# Fitting a nanobody to a plastocyanin-like domain

A histidine on one of the target's loops sat between two of the starting nanobody's binding loops, touched by a valine from one and a serine from the other. Its imidazole ring offered both a flat face to rest against and an edge for hydrogen bonding. It belonged to a plastocyanin-like domain-containing protein from Streptosporangiaceae, of which the sequence here may be a single domain.

Target: MTPPPARIDVTRGQIVRIMVRSDATDVAHVHGYDKAAYLEPNKPGTIAFLADQSGLFAVETHISDLQLLQLAVH

Starting nanobody: EVQLVESGGGLVQAGGSLRLSCAASGSISPSSVMRWYRQAPGKQRELVASIVGSGIAAYVDSVKGRFTISRDNAENTLYLQMNSLKPEDTAVYYCWDQREDPSGAEYWGQGTQVTVSS

Here is the predicted structure of the unmutated complex.
Amino acid sequence: MTPPPARIDVTRGQIVRIMVRSDATDVAHVHGYDKAAYLEPNKPGTIAFLADQSGLFAVETHISDLQLLQLAVH
Amino acid sequence: EVQLVESGGGLVQAGGSLRLSCAASGSISPSSVMRWYRQAPGKQRELVASIVGSGIAAYVDSVKGRFTISRDNAENTLYLQMNSLKPEDTAVYYCWDQREDPSGAEYWGQGTQVTVSS
Repeated sequence: MTPPPARIDVTRGQIVRIMVRSDATDVAHVHGYDKAAYLEPNKPGTIAFLADQSGLFAVETHISDLQLLQLAVH
Repeated sequence: EVQLVESGGGLVQAGGSLRLSCAASGSISPSSVMRWYRQAPGKQRELVASIVGSGIAAYVDSVKGRFTISRDNAENTLYLQMNSLKPEDTAVYYCWDQREDPSGAEYWGQGTQVTVSS
């Protein structure tokens, strides 16, 4: 049984910043907003954007295929 | 609806190069994530590389430094430049496209064969 990813609630109109670390090169991506950061070992990536759309948005890595969290925008 | 058509596959000797193309057509909704996958005979399909709409890309370790994924957003075309090819790269290569809109619709091409002889 795999635990679900953490859900993070934000208010529409807020600036969201997500910091991601990886041991290998990868891409962290917020689906639905098409916001992404390149990840390198020893260099955290940051995704920042205006949360102007309500909904539920997955944040995932592409190469390691990890679901990091879900962003709920109200 | 999106249709994906791969081209550029073929037979090449080890150490050689190939450039794959994937032309996307259909609806005007922009795709936000495109990828190349490959499937060798008797193996499960595996990810090769992923690129987002802004051009940020990442690769699996087995191809890093040898393959380059790129896209032309104006032409809605995806590319894979494959250099220093090895027999282990032999597979059918598939283009994949996922919409960023709430539908999250995924589309697959028919595949193009790449064969690397030793």

All structures and outcomes described here were computed, and none was measured in an experiment. Residues are numbered sequentially along each chain, without an antibody numbering scheme.

The histidine was target H62, and its partners were binder V33 in CDR1 and S50 in CDR2. Other CDR2 residues lay over target strands carrying V27, H29, A36 and Y38, while E100 in CDR3 reached target H29, H31, G32 and D34. Each mutant was built on and compared with the incumbent, the best design up to that point.

## CDR3 and its neighbouring loops

Predicted affinity for the P102R mutant, in CDR3, went up sharply. The proline had made no lasting contact. The arginine formed salt bridges with target E60 and D65, lay against L66 and Q67, and hydrogen-bonded to the backbone of D65 and L66, while its own backbone bonded to E60. A long, positive side chain seemed well suited to these acids and exposed backbone groups. This mutant became the incumbent.

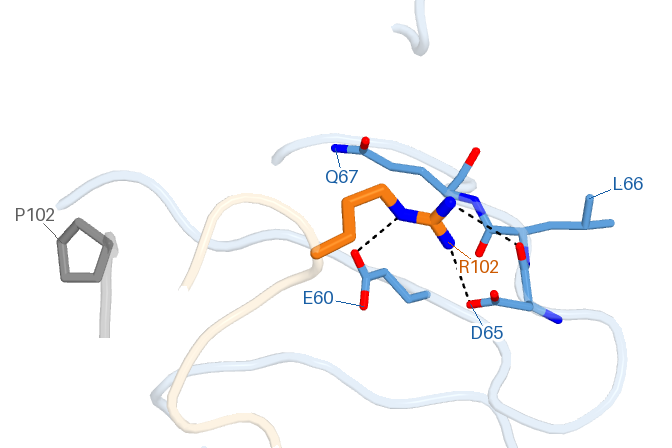
P102R with target E60, D65, L66 and Q67, the old binder laid onto the new pose (old side chain gray, new one orange, target residues blue). These views use one predicted model apiece and draw its polar contacts as dashes; a bond that most other predictions lack is treated as absent in the text.

With V33L in CDR1 and R102P in CDR3, the binder was predicted to hold the target far less firmly. Leucine touched target H62 as valine had, but proline gave up the arginine's whole network. That loss was a likely cause, although the pair could not separate the two replacements. Neither was kept.

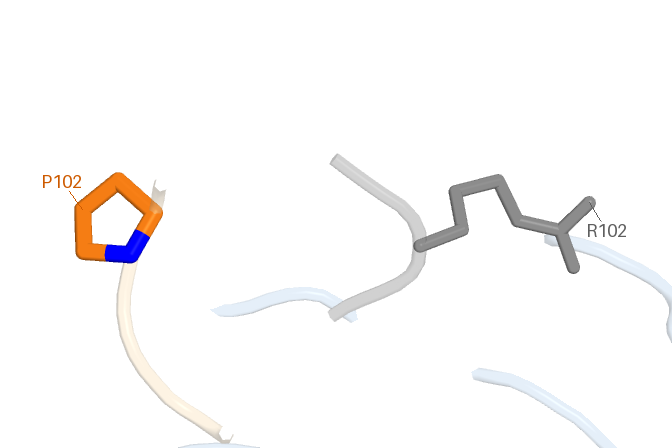
R102P, with the old binder laid onto the new pose and no target residue near enough to draw.

Combining I56V in CDR2 with Q98R in CDR3 gave a predicted improvement on the incumbent. The smaller valine still covered target V27, A36 and Y38. Where glutamine had found no stable partner, R98 made a salt bridge with target E60. The added charge pair was the more obvious explanation, but the replacements came together, and both were carried forward.

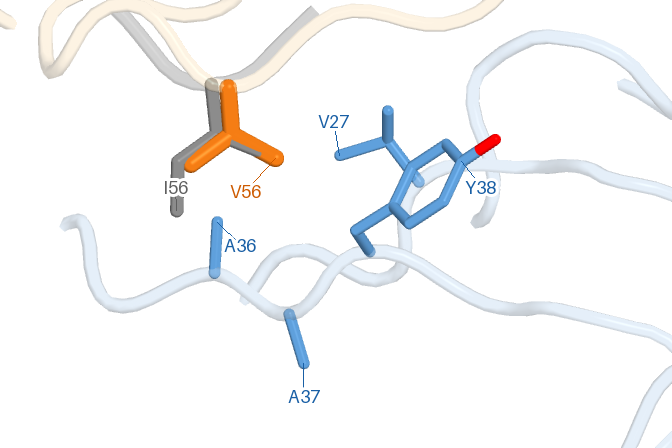
I56V beside target V27, A36, A37 and Y38.

Predicted affinity for the CDR3 double mutant R98Q and D101Y went down. Glutamine lost the bridge to target E60 and only grazed H31, while tyrosine failed to keep the aspartate's contacts with target H31 and A58. Binder R102 also lost some contact with E60. Either replacement could have been responsible, and the incumbent stayed.

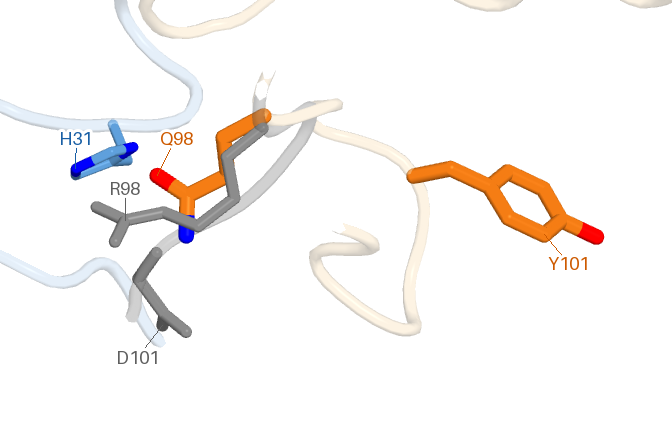
D101Y and R98Q near target H31, with the old binder laid onto the new pose.

With R102Y, the modelled binder held the target much less firmly. Tyrosine settled against nothing, leaving the arginine's bonds to target E60, D65 and L66 unreplaced. Bulk and a hydroxyl group were apparently no substitute for a positive charge with several hydrogen-bond donors, so R102 remained.

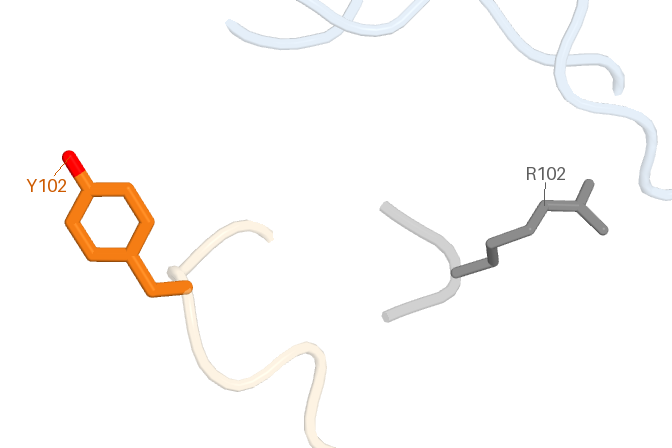
R102Y, with the old binder overlaid on the new pose and no target residue within drawing range.

E100S, in CDR3, was a large predicted regression from the incumbent. By this stage the glutamate only brushed target H31, and serine did the same, so the local contacts did not explain the result. Binder R102 lost its packing against target E60 and L66, which suggested that E100 might help position the loop. The glutamate was retained.

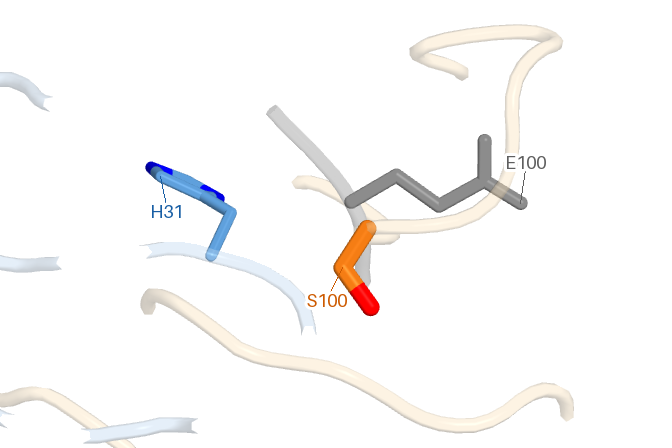
E100S next to target H31.

Predicted affinity for the R98Y mutant fell steeply. Tyrosine rested against target H31 but could not reproduce the salt bridge to E60, and binder D101 lost its contacts with target H31 and A58. An aromatic contact appeared to be a poor trade for the charge pair, and the mutant was dropped.

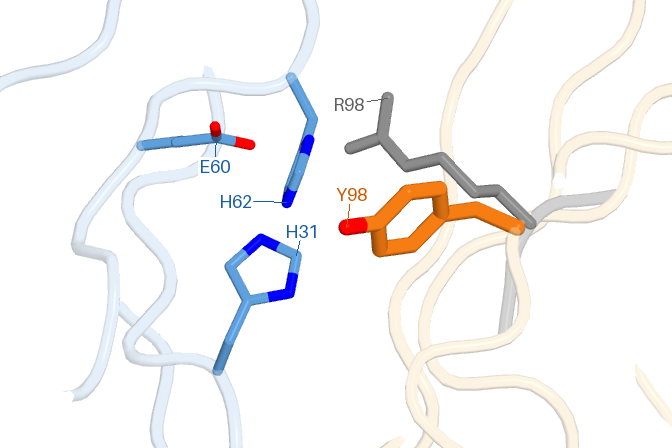
R98Y with target H31, E60 and H62.

## Around the target's H62 loop

With S50R in CDR2, the binder was expected to hold the target far less firmly. Serine had nestled against target H62 and hydrogen-bonded to its backbone. The mutant could not be placed reliably on the target, so its contacts were unknown. Arginine was plausibly too large for this close approach, even with target D65 nearby, and serine stayed.

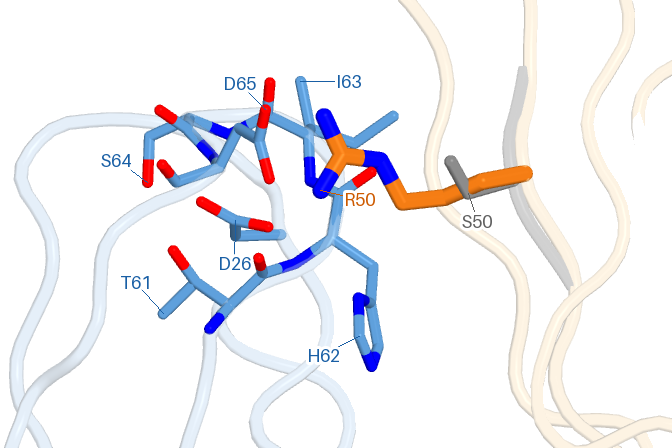
S50R laid onto the earlier design's pose, with target D26, T61, H62, I63, S64 and D65.

R35I, in CDR1, marked a large computed step back from the incumbent. The arginine had made a hydrogen bond to target H62 and a salt bridge to D65, neither of which an isoleucine side chain can form. No trustworthy binding geometry emerged for the mutant, possibly because those polar links had helped orient the nanobody. It was discarded.

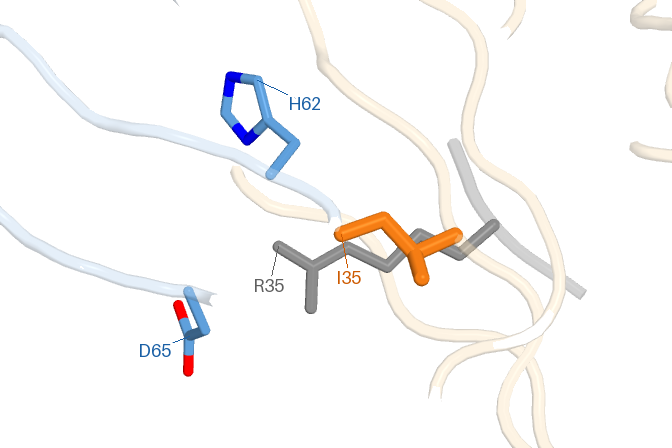
R35I beside target H62 and D65.

Predicted affinity for the mutant carrying S31T in CDR1 and A58M in CDR2 dropped a long way. Binder S31 had touched target D34, and binder A58 had fitted among target D26, Y38 and I63. The mutant's placement was uncertain. Methionine may have crowded that space, but the branched threonine could also have contributed. Neither replacement went forward.

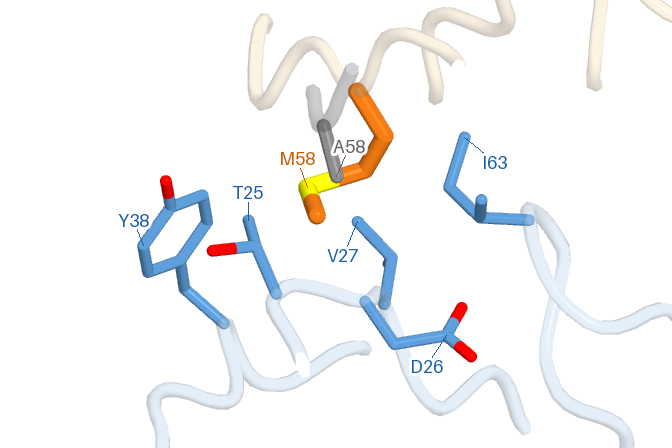
Binder A58M among target T25, D26, V27, Y38 and I63.

## Across the target's H31, D34 and E60

With D101L in CDR3, the binder's predicted hold was much weaker. Aspartate had lain against target H31 and A58, whereas leucine only skimmed them. Next door, binder R102 lost hydrogen bonds to target E60 and L66. As with the earlier tyrosine-containing pair, removing D101 coincided with a disturbed R102, hinting at a role in loop shape. The incumbent stood.

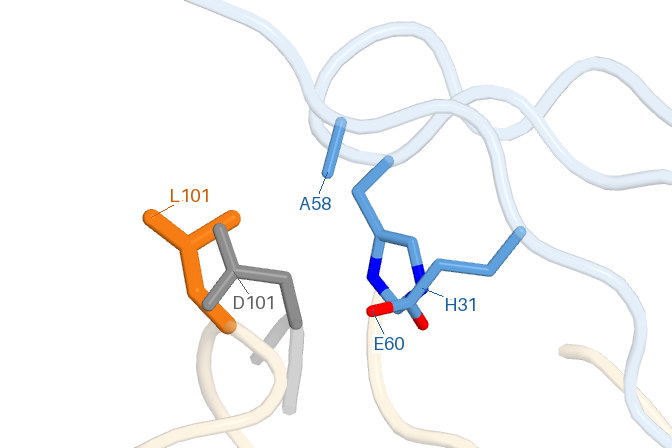
D101L with target H31, A58 and E60.

V33L and R102P, now paired on the incumbent carrying V56 and R98, produced a large predicted regression. Leucine preserved the contact with target H62, while proline left the arginine's partners E60, D65, L66 and Q67 untouched. Having R98 available for E60 evidently did not make up for the pair, which was set aside.

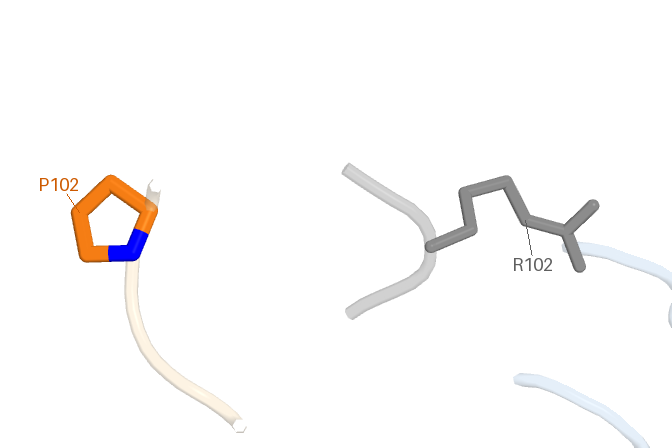
R102P, with the old binder superposed on the new pose and no target residue close enough to show.

Predicted affinity for the G53H mutant, in CDR2, went up. Glycine had made no persistent contact, but histidine lay against target D34 and hydrogen-bonded to it, a natural pairing of an imidazole donor with a carboxylate. CDR1 contacts shifted too: binder P30 met D34, and S31 moved from D34 to target H31. These gains apparently outweighed a lost hydrogen bond between binder R35 and target H62. The mutant became the incumbent.

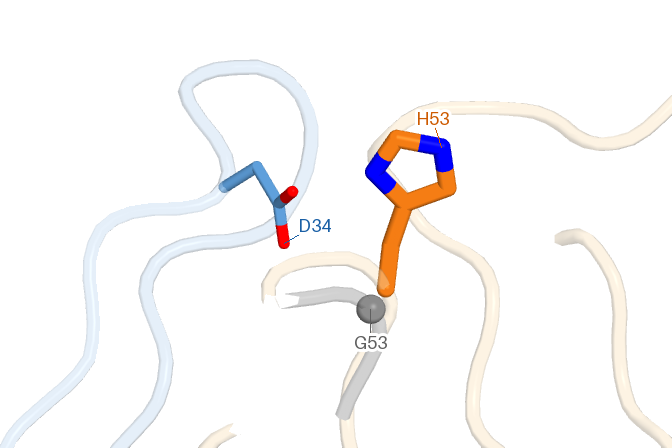
G53H beside target D34.

With R98F, the binder was predicted to grip the target far less firmly. The salt bridge to target E60 was no longer possible, and no dependable pose was found. Together with the tyrosine result, this suggested that the position needed a charge more than a large ring. R98 was kept.

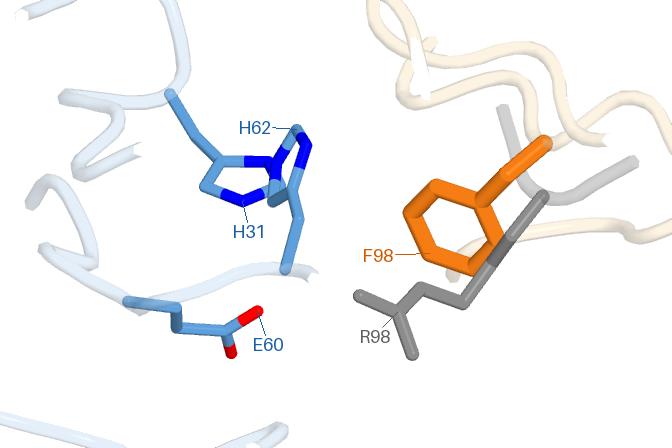
R98F near target H31, E60 and H62.

R102P on its own was a large predicted regression from the incumbent. The arginine's links to target E60, D65, L66 and Q67 disappeared, and binder P30 and S31 lost contacts with target D34 and H31. This isolated the effect suspected in the earlier pairs: the proline replacement was enough for a heavy computed loss. The incumbent was unchanged.

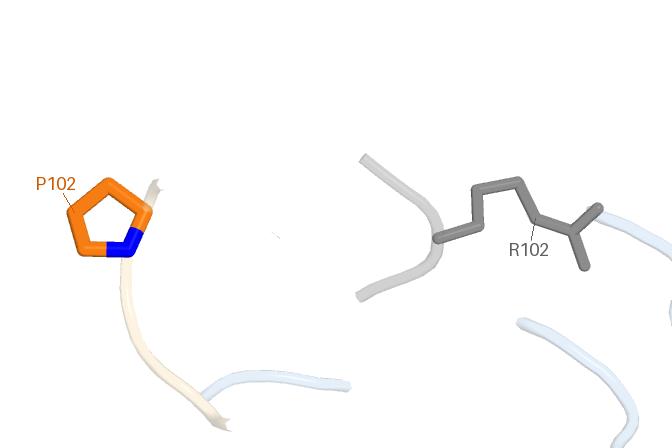
R102P, shown with the old binder laid onto the new pose and no target residue in range.

## The CDR1 and CDR2 surfaces

Predicted affinity for the binder's A58S mutant went down sharply. Alanine had placed its methyl group among target D26, Y38 and I63, and the serine mutant had no reliable pose. A hydroxyl may have been costly to bury beside the largely nonpolar Y38 and I63, though no new contacts were available to check that idea. Alanine stayed.

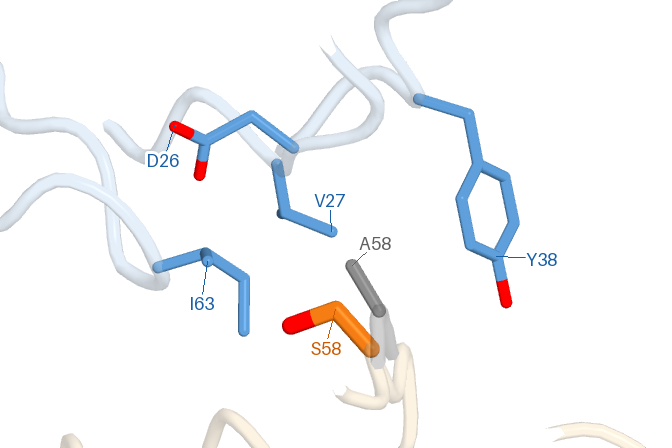
Binder A58S with target D26, V27, Y38 and I63.

With A58G and R98Q, the modelled binder held the target much less firmly. Glycine made only glancing contact with target V27 and I63, glutamine lost the bridge to E60, and binder V56 came away from target Y38. A packing group and a charge had been removed at once, so the blame could not be divided. Both replacements were dropped.

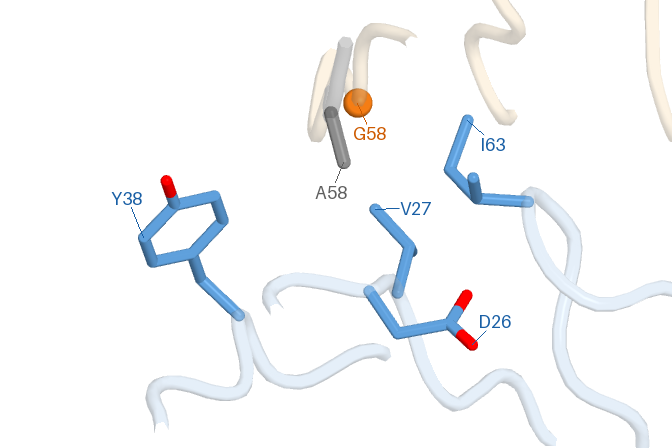
Binder A58G near target D26, V27, Y38 and I63.

V33L alone amounted to a large predicted setback. Leucine still met target H62, but binder P30 lost target D34, and S31 lost its packing and backbone hydrogen bond with target H31. The extra carbon may have nudged CDR1 out of place. Valine stayed, and the result showed that leucine could not be assumed harmless in the earlier pairs.

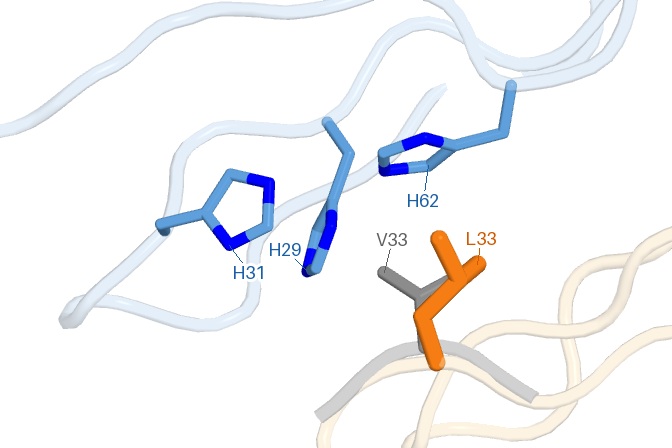
V33L beside target H29, H31 and H62.

Predicted affinity for the mutant combining P30G in CDR1 with R102P fell steeply. Glycine gave up the contacts that P30 had made with target G32 and D34, and the R102 network around target E60 and D65 vanished. Because R102P had been so damaging alone, the pair said little about P30G. It was not carried forward.

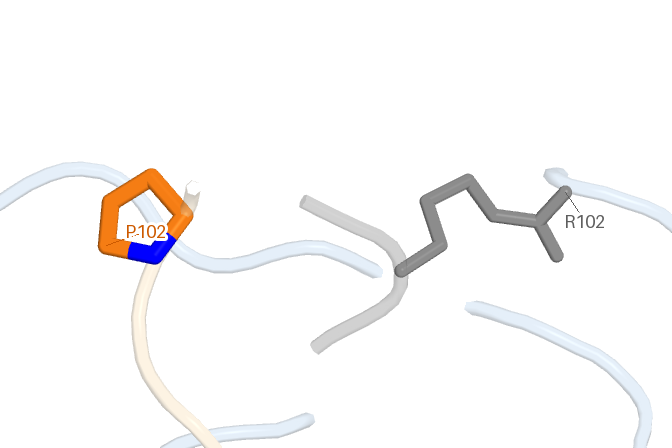
R102P, with the old binder placed on the new pose and no target residue near enough to appear.

## The whole interface

The best design was the incumbent established by G53H, which also carried I56V, Q98R and P102R. It was predicted to bind far better than the starting nanobody, and its interface was modelled with confidence.

Final nanobody: EVQLVESGGGLVQAGGSLRLSCAASGSISPSSVMRWYRQAPGKQRELVASIVHSGVAAYVDSVKGRFTISRDNAENTLYLQMNSLKPEDTAVYYCWDRREDRSGAEYWGQGTQVTVSS

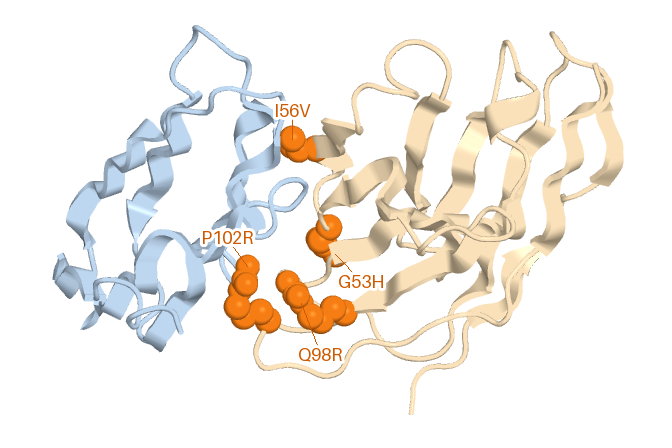
The final complex, with the target in pale blue, the binder in pale orange and the side chains that differ from the start as orange spheres.

Above all, the predictions favored positive charge facing target E60 and D65. Binder R102 bridged both acids and bonded to the adjoining backbone, R98 paired with E60, and R35 paired with D65. Every mutant that removed one of these arginines fared worse, including those offering an aromatic ring instead. At target D34, the predictions preferred a hydrogen-bonding histidine at binder position 53 to glycine.

Around target H62 and I63, they favored small side chains: valine at binder position 33, serine at 50 and alanine at 58. Valine at 56 was enough to cover target V27, A36 and Y38, although its separate effect was never tested. In CDR3, E100 and D101 were worth keeping despite the target's nearby acids, perhaps because they supported the loop that presented R102.

The changes to avoid, by these predictions, were neutralizing the arginines, enlarging binder positions 33 or 50, putting a hydroxyl at 58, and treating a CDR3 acid as expendable because it made little contact.